# Fitting a helical minibinder to bacterial phosphoglycolate phosphatase

The site on this bacterial phosphoglycolate phosphatase posed a problem of mixed chemistry. Leucines, prolines and aromatic rings lay among glutamines, an aspartate and exposed loop backbone, so a binder had to cover nonpolar surface without leaving polar groups buried and unpaired. All structures and binding outcomes described here were predicted by computation, and none was measured.

Target sequence: MFEVYLFDWGDTLMVDSKDTAGKMCDWSEVQAMPGAYEVLEKLSQQAKIYIATGASSSSADDIEKAFQRVNMSQFIDGYFCQDNLGIAKGLPDFLPAIIARLGRPQAAIAMVGDSWQKDMQPALLAGIQPIWLSQQAEVASYPAIRIIRCLNELCCP

Starting minibinder, 66 residues: MYIMTKEEKEKMKFAFEVLREVDKEYGYLKSEKGLKKIKMYIKMFMANLEIDDDELLEELFKEYLQ

In the starting model, the binder's first helix ran from the target loop around P143, across target L124 and L125, to target P92. Its second helix lay alongside, where binder K37 formed a salt bridge with target D93. Each mutant was made from, and compared with, the working design, meaning the best design up to that point. All edits were to the binder, and target residues are identified as such.

## M44Y, F45M, N48L and E50F

The first mutant changed the end of the second helix and the loop after it. M44 had rested on target P96 and A126, F45 on target L124, and E50 on target A107, while N48 had hydrogen-bonded to the backbone of target G127.

The predicted loss was large, and no reliable bound structure emerged. Reshaping so much adjoining surface may have spoiled the fit, but no single edit could be blamed.

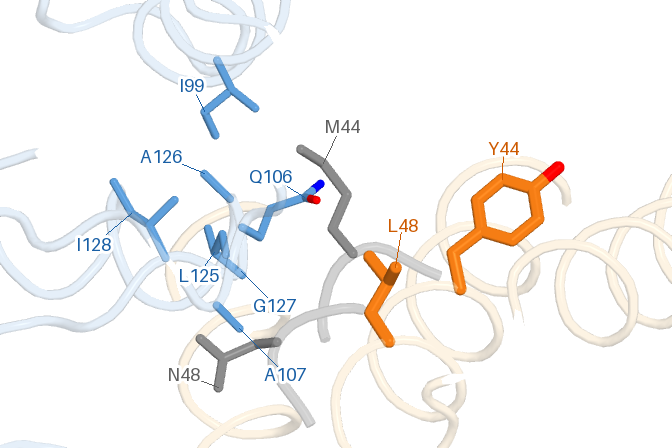
M44Y and N48L, overlaid on the earlier design's pose near target Q106, A126 and G127, with old side chains in gray, new ones in orange and target residues in blue. These views use one predicted model apiece and draw its polar contacts as dashes; only those that persist from model to model count as bonds in the text.

## L29Q

L29, a loop residue with no persistent target contact, became glutamine. The edit was predicted to be harmless but offered no gain, so the starting design stayed in place. Glutamine did not engage the target either.

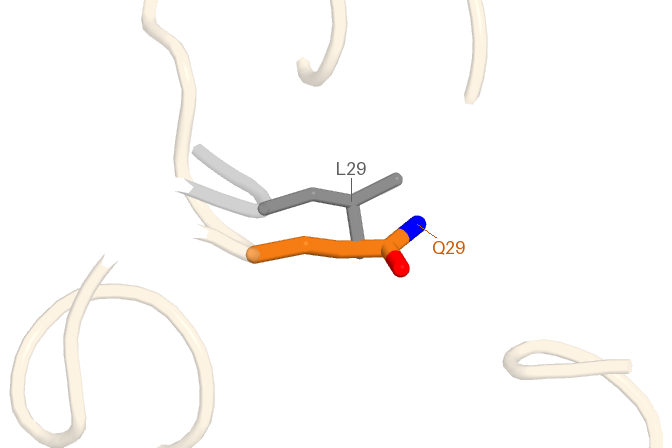
L29Q, with no target residue near enough to be drawn.

## F14R

On the first helix, F14 had nestled among target W116, L124 and the loop from Y142 to I145. With arginine in its place, the mutant was expected to be a far weaker binder. It could not be placed on the target with confidence, probably because a flexible, charged side chain was a poor substitute for a flat ring in such nonpolar surroundings.

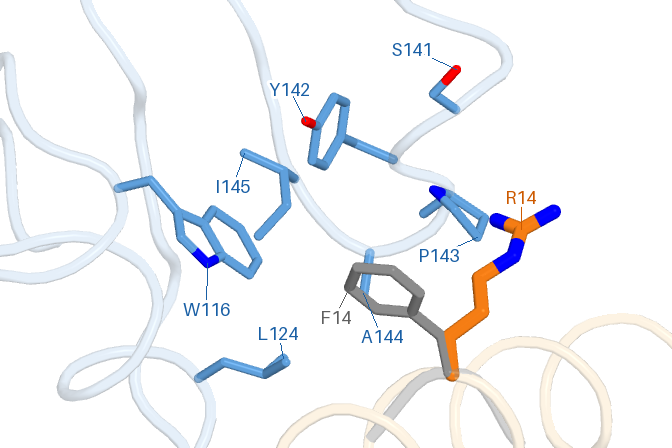
F14R, overlaid on the earlier pose among target W116, L124, Y142 and I145.

## V22S

Farther along that helix, serine replaced V22, which had touched target Q121 and L125. This mutant underperformed in silico, and its binding geometry was uncertain. Serine is smaller and more polar than valine, so it likely covered the target leucine less well.

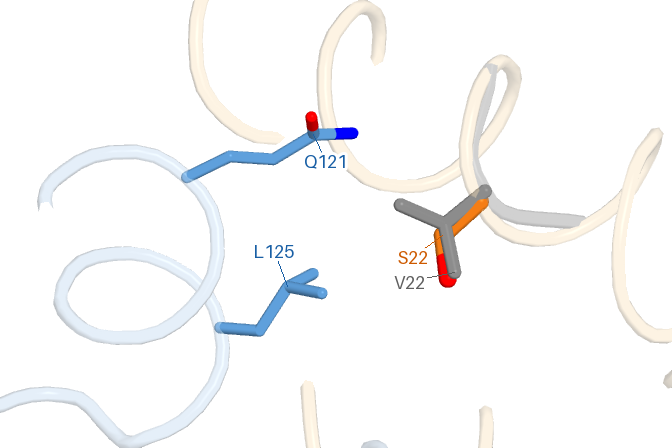
V22S beside target Q121 and L125.

## F14S, V22Q, M44L and N48Y

These edits spanned both contact helices. F14 had sat by target W116 and Y142, V22 by target Q121 and L125, M44 by target P96 and A126, and N48 by target G127.

Together they were predicted to be very harmful, leaving no dependable model of the complex. Polar residues at positions 14 and 22 were plausible culprits, given the earlier single edits, although this mutant could not separate the effects.

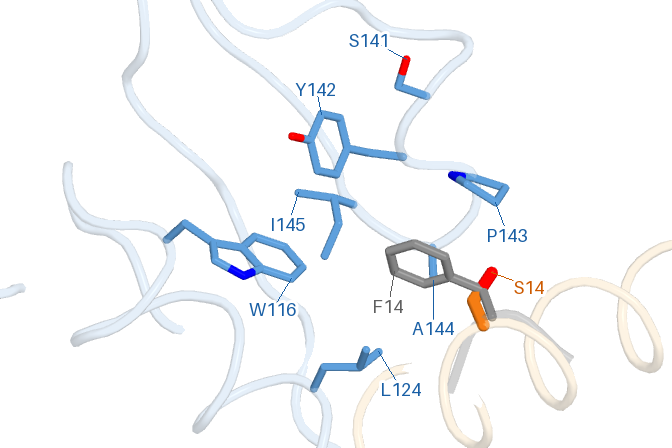
F14S, superimposed on the earlier pose near target W116, L124 and Y142.

## V18A

V18, in the middle of the first helix, had fitted against target W116, Q121, L124 and L125. Trimming it to alanine brought a large predicted loss, with no trustworthy placement of the binder. Alanine suits helices well, so lost packing was a likelier cause than a disrupted helix.

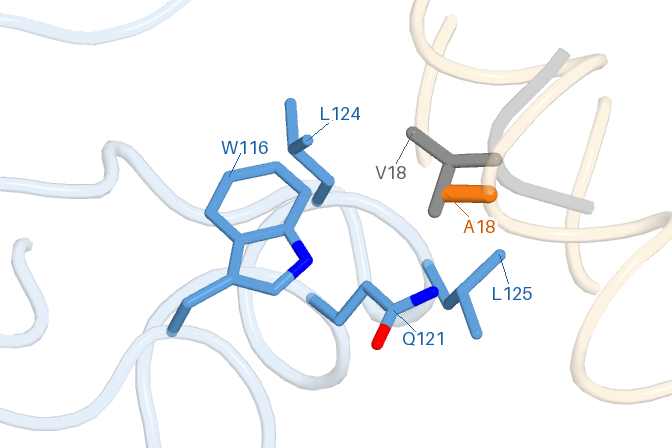
V18A amid target W116, Q121, L124 and L125.

## N48F

Phenylalanine replaced N48, which had lain against target G127 and hydrogen-bonded to its backbone. The mutant outperformed the starting design in silico and became the working design.

The ring still touched target G127 and now extended across target I128, Q129, P130 and A144. Burying this broader surface apparently outweighed the lost hydrogen bond, which often adds little where water can compete. Elsewhere, K11 reached target P143 and M44 gained a backbone hydrogen bond to target Q106, while F14 drew away from target A144 and V22 from target Q121.

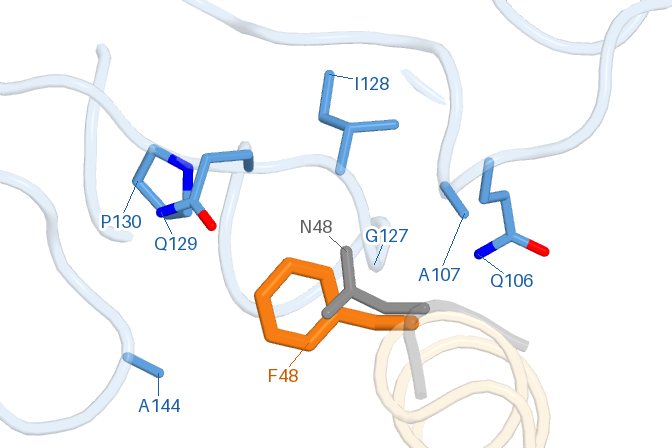
N48F alongside target G127, I128, Q129, P130 and A144.

## Y41L

Y41 on the second helix had leaned on target L125 and hydrogen-bonded to the backbone of target P92. Changing it to leucine was predicted to be severely harmful. No convincing complex resulted, perhaps because leucine, though nonpolar, has neither the reach nor the hydroxyl of tyrosine.

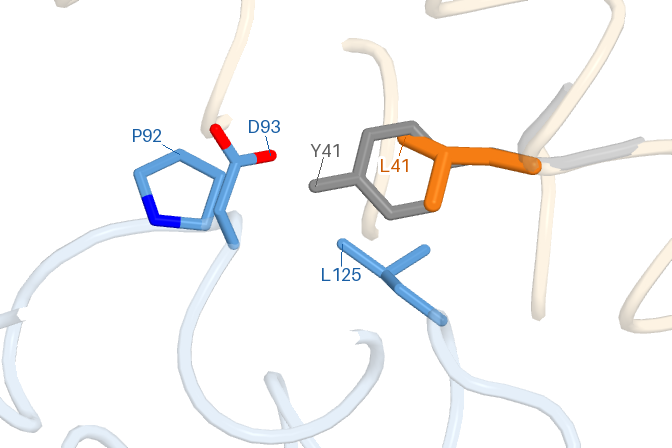
Y41L, overlaid on the earlier pose near target P92, D93 and L125.

## A47G

A47, near the end of the second helix, had only grazed target Q106. Replacing it with glycine gave a predicted gain, and the edit was carried forward.

Glycine made the same faint contact, so the interface did not explain the result. Extra backbone freedom may have helped the neighboring F48 settle, but that remained conjecture.

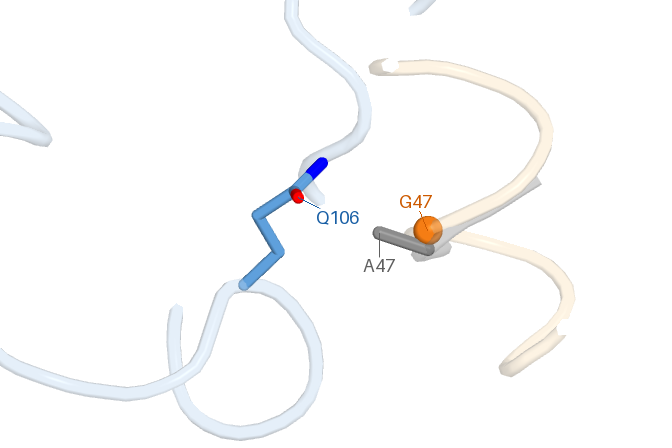
A47G next to target Q106.

## M4L, E10A, G47A and E59F

M4 in the opening loop and E59 on the third helix had made no lasting target contact. E10 had rested on target P143, and G47 had brushed target Q106. With all four changed, the mutant was expected to be a weaker binder.

A10 scarcely reached target P143, A47 still brushed target Q106, and L4 and F59 stayed out of the interface. Undoing the helpful glycine or shortening residue 10 could each have contributed.

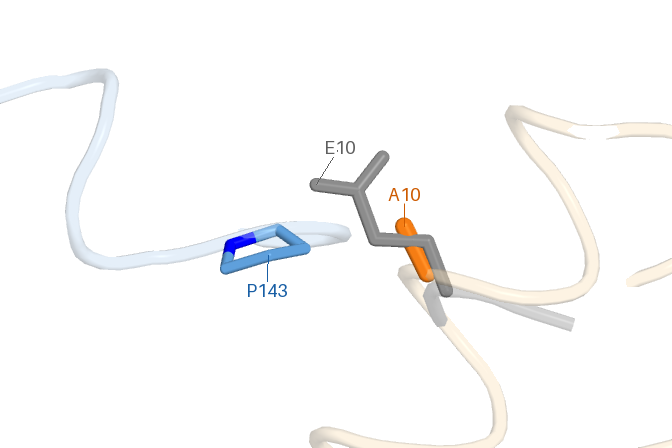
E10A beside target P143.

## V18L

Leucine took the place of V18 among target W116, Q121, L124 and L125. The mutant underperformed badly in silico and had no well-defined bound position. Since both smaller alanine and larger leucine had fared poorly, this spot seemed to select for the compact, branched shape of valine.

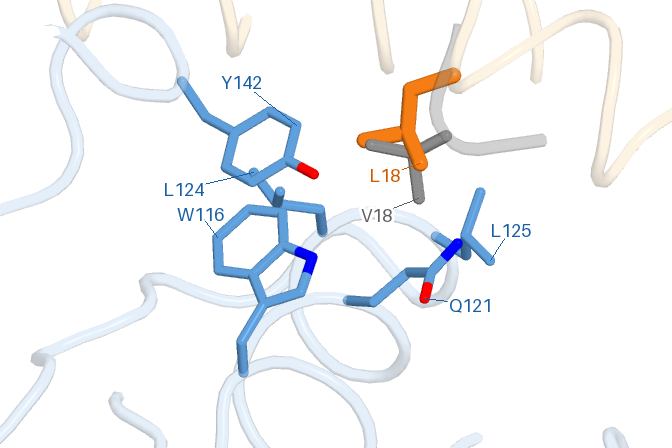
V18L among target W116, Q121, L124, L125 and Y142.

## M44L

M44, which had covered target P96 and A126 and made a backbone hydrogen bond to target Q106, became leucine. Predicted binding was essentially unchanged, and the working design kept methionine.

Leucine preserved the hydrogen bond and the contact with target A126 but lost target P96. That suggested the proline contact was dispensable.

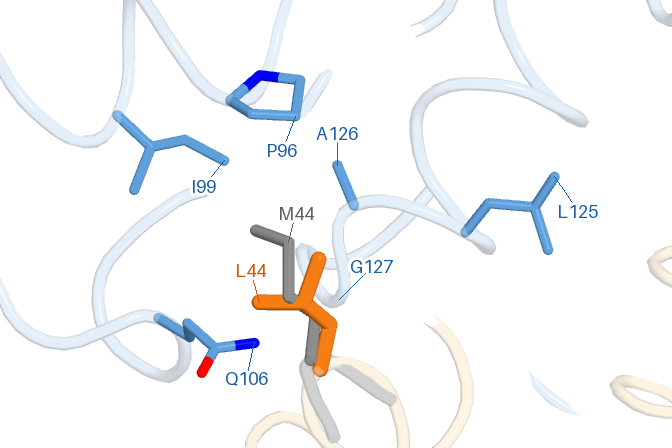
M44L near target P96, Q106 and A126.

## A15R, E21Y, Y26H and F48I

A15 had skimmed target L124 and L125, and E21 had just reached target Q121. Y26 had lain on target P92 and hydrogen-bonded to the backbone of target G90, while F48 had spanned target G127 to P130 and A144. Editing all four produced a large predicted loss.

R15 pressed on target L124 and Y21 remained marginal, but H26 lost steady contact and I48 kept only target G127. F45 gained target L125, whereas E10, K11 and F14 each lost contact with part of the target's P143 to I145 stretch. Removing broad rings at both ends of the interface may have loosened it, though no edit was isolated.

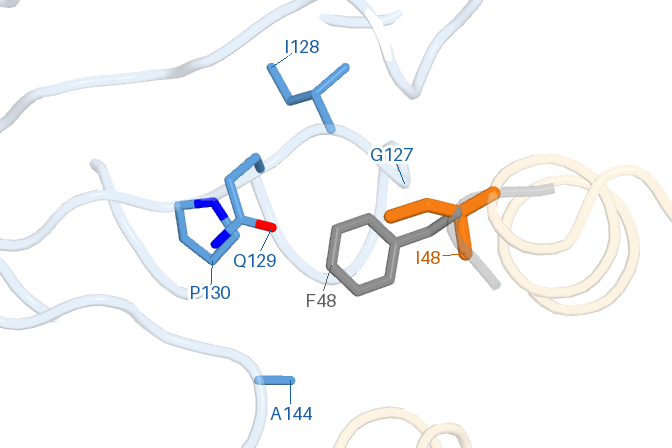
F48I beside target G127, I128, Q129, P130 and A144.

## L29Q alongside G47 and F48

L29 still had no stable target contact when glutamine was tried again, now in a design carrying N48F and A47G. This time the mutant was expected to be a much weaker binder.

Q29 also stayed off the target, so contacts offered no explanation. The differing outcomes could have reflected the binder's internal packing or variability in the prediction. Either way, a neutral result in one background was no guarantee in another.

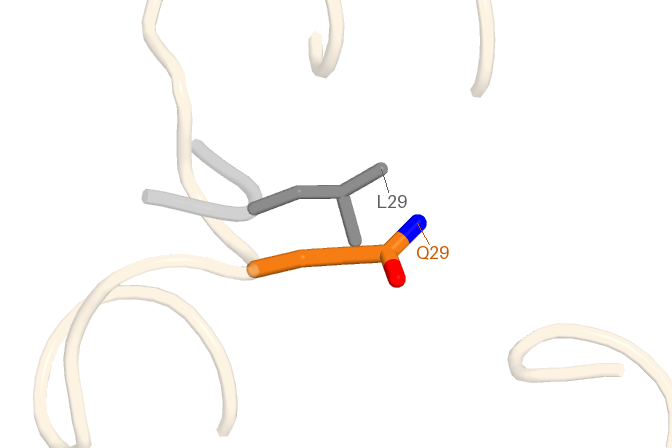
L29Q, with no target residue close enough to appear.

## Y41I

Isoleucine replaced Y41, which had touched target P92 and L125 and hydrogen-bonded to the proline's backbone. A steep predicted loss followed, and the bound arrangement was unresolved. Like leucine, isoleucine presumably could not bridge those target residues, and its side chain could form no hydrogen bond.

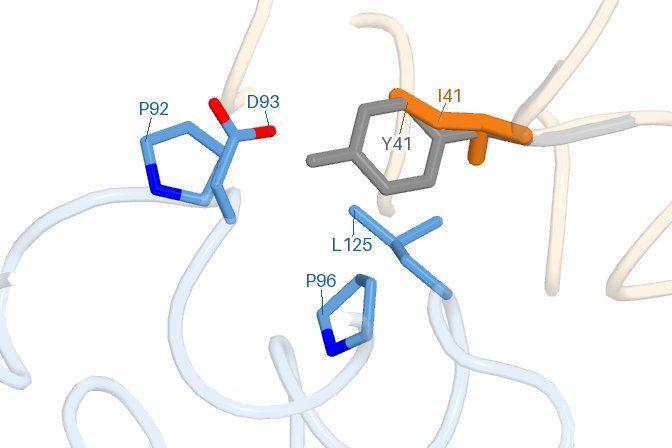
Y41I, superimposed on the earlier pose near target P92, D93, P96 and L125.

## M4L, A15F, Y28W and E59F

A15 had made only glancing contact with target L124 and L125, as had the loop residue Y28 with target P92. M4 and E59 had lain outside the interface. The combined edits were predicted to be helpful, and all four passed into the working design.

F15 settled on target L125, W28 lay against target P92, and V22 regained target Q121. L4 and F59 made no consistent target contact. Larger rings closing gaps offered the simplest explanation, especially as aromatic faces pair well with proline, but the gain belonged to the set.

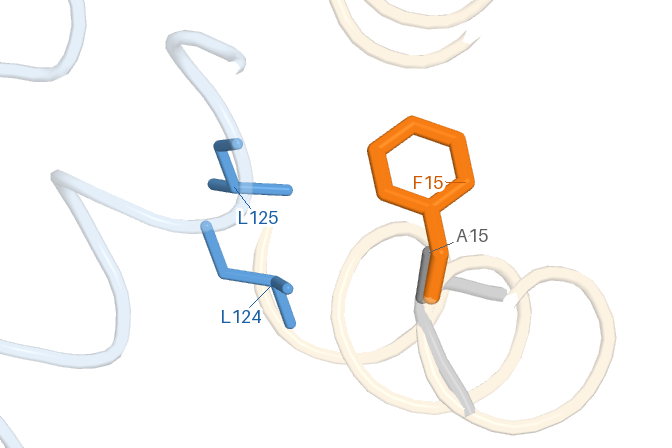
A15F beside target L124 and L125.

## F15L

F15, lying against target L125, was changed to leucine. The mutant underperformed the working design in silico, so phenylalanine stayed.

Leucine touched both target L124 and L125, showing that reaching more neighbors need not improve a prediction. The broad face of the ring may have covered this surface better.

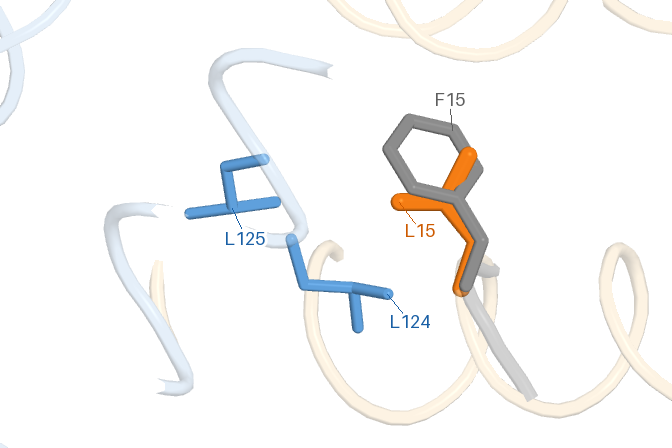
F15L next to target L124 and L125.

## F14D, W28Y, K33E and F48Y

F14 had contacted target W116, L124, Y142, P143 and I145, and W28 had rested on target P92. F48 had covered target G127 to P130 and A144, while K33 on the second helix had no regular target partner. The resulting mutant was expected to be a weaker binder.

D14 touched target Y142 and A144 and hydrogen-bonded to the latter's backbone, but gave up the ring's other contacts. Y28 only grazed target P92, and E33 stayed clear. Y48 hydrogen-bonded to target Q129 but lost target P130 and A144. Elsewhere, E21 bonded to target Q121 and Y26 to the backbone of target G90, while V22 left target Q121. Taken together, the new hydrogen bonds apparently did not repay the lost nonpolar packing.

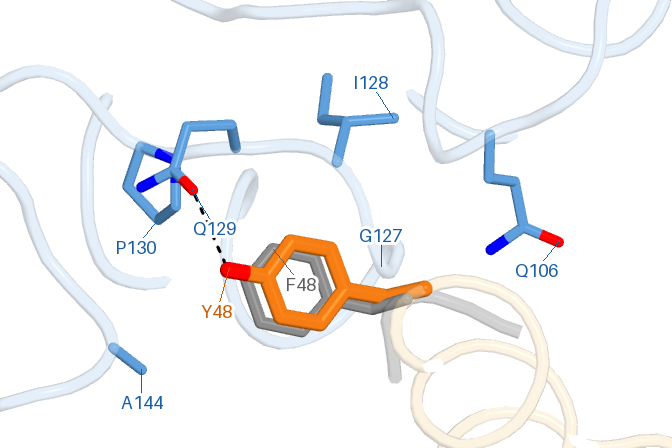
F48Y near target G127, I128, Q129, P130 and A144.

## Y41I alongside F15 and W28

Y41 still linked target P92 and L125, with its hydrogen bond to the proline's backbone, when isoleucine was tried in the updated working design. Again the edit was predicted to be very harmful.

Here the complex could be modelled, and I41 retained only target L125. F15 shifted from target L125 to target L124 and A144, F45 picked up target L125, E10 lost target P143, and F14 lost target L124. These shifts suggested that tyrosine had helped position the whole binder.

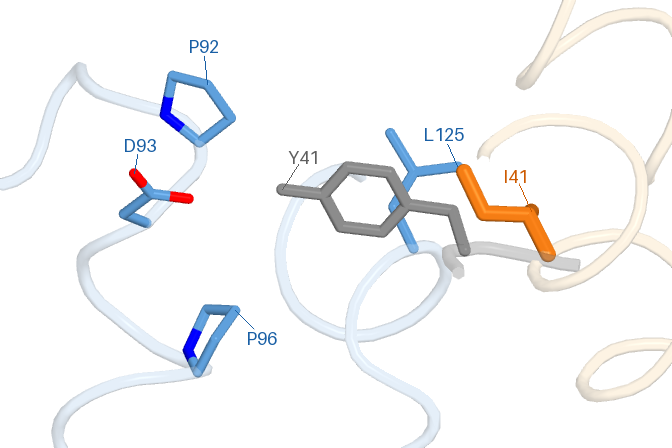
Y41I near target P92, D93, P96 and L125.

## What this target wants from a binder

The best design overall carried M4L, A15F, Y28W, A47G, N48F and E59F. Its interface was modelled with confidence, and it was expected to be a far stronger binder than the starting design.

Final sequence: MYILTKEEKEKMKFFFEVLREVDKEYGWLKSEKGLKKIKMYIKMFMGFLEIDDDELLEFLFKEYLQ

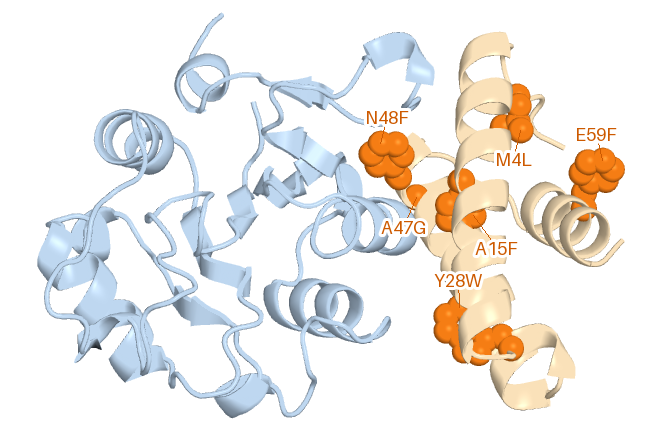
The whole final complex, with the target in pale blue, the binder in pale orange and side chains that differ from the start as orange spheres.

The predictions favored a closely fitted nonpolar center over target W116, L124 and L125, with phenylalanine at binder position 14, valine at 18 and a nonpolar side chain such as valine at 22. At 41 they favored tyrosine, which could touch target L125 while hydrogen-bonding to the backbone of target P92.

Around that center they favored aromatic rings, with phenylalanine at 48 along target G127 to P130 and at 15 on target L125. Tryptophan at 28, against target P92, had support only from combined edits. Glycine was preferred to alanine at 47 for unclear reasons, and position 44 accepted methionine or leucine.

The predictions argued against charged or polar replacements at 14 and 22, a smaller or larger residue at 18, aliphatic side chains at 41, and trading broad nonpolar contact for scattered hydrogen bonds.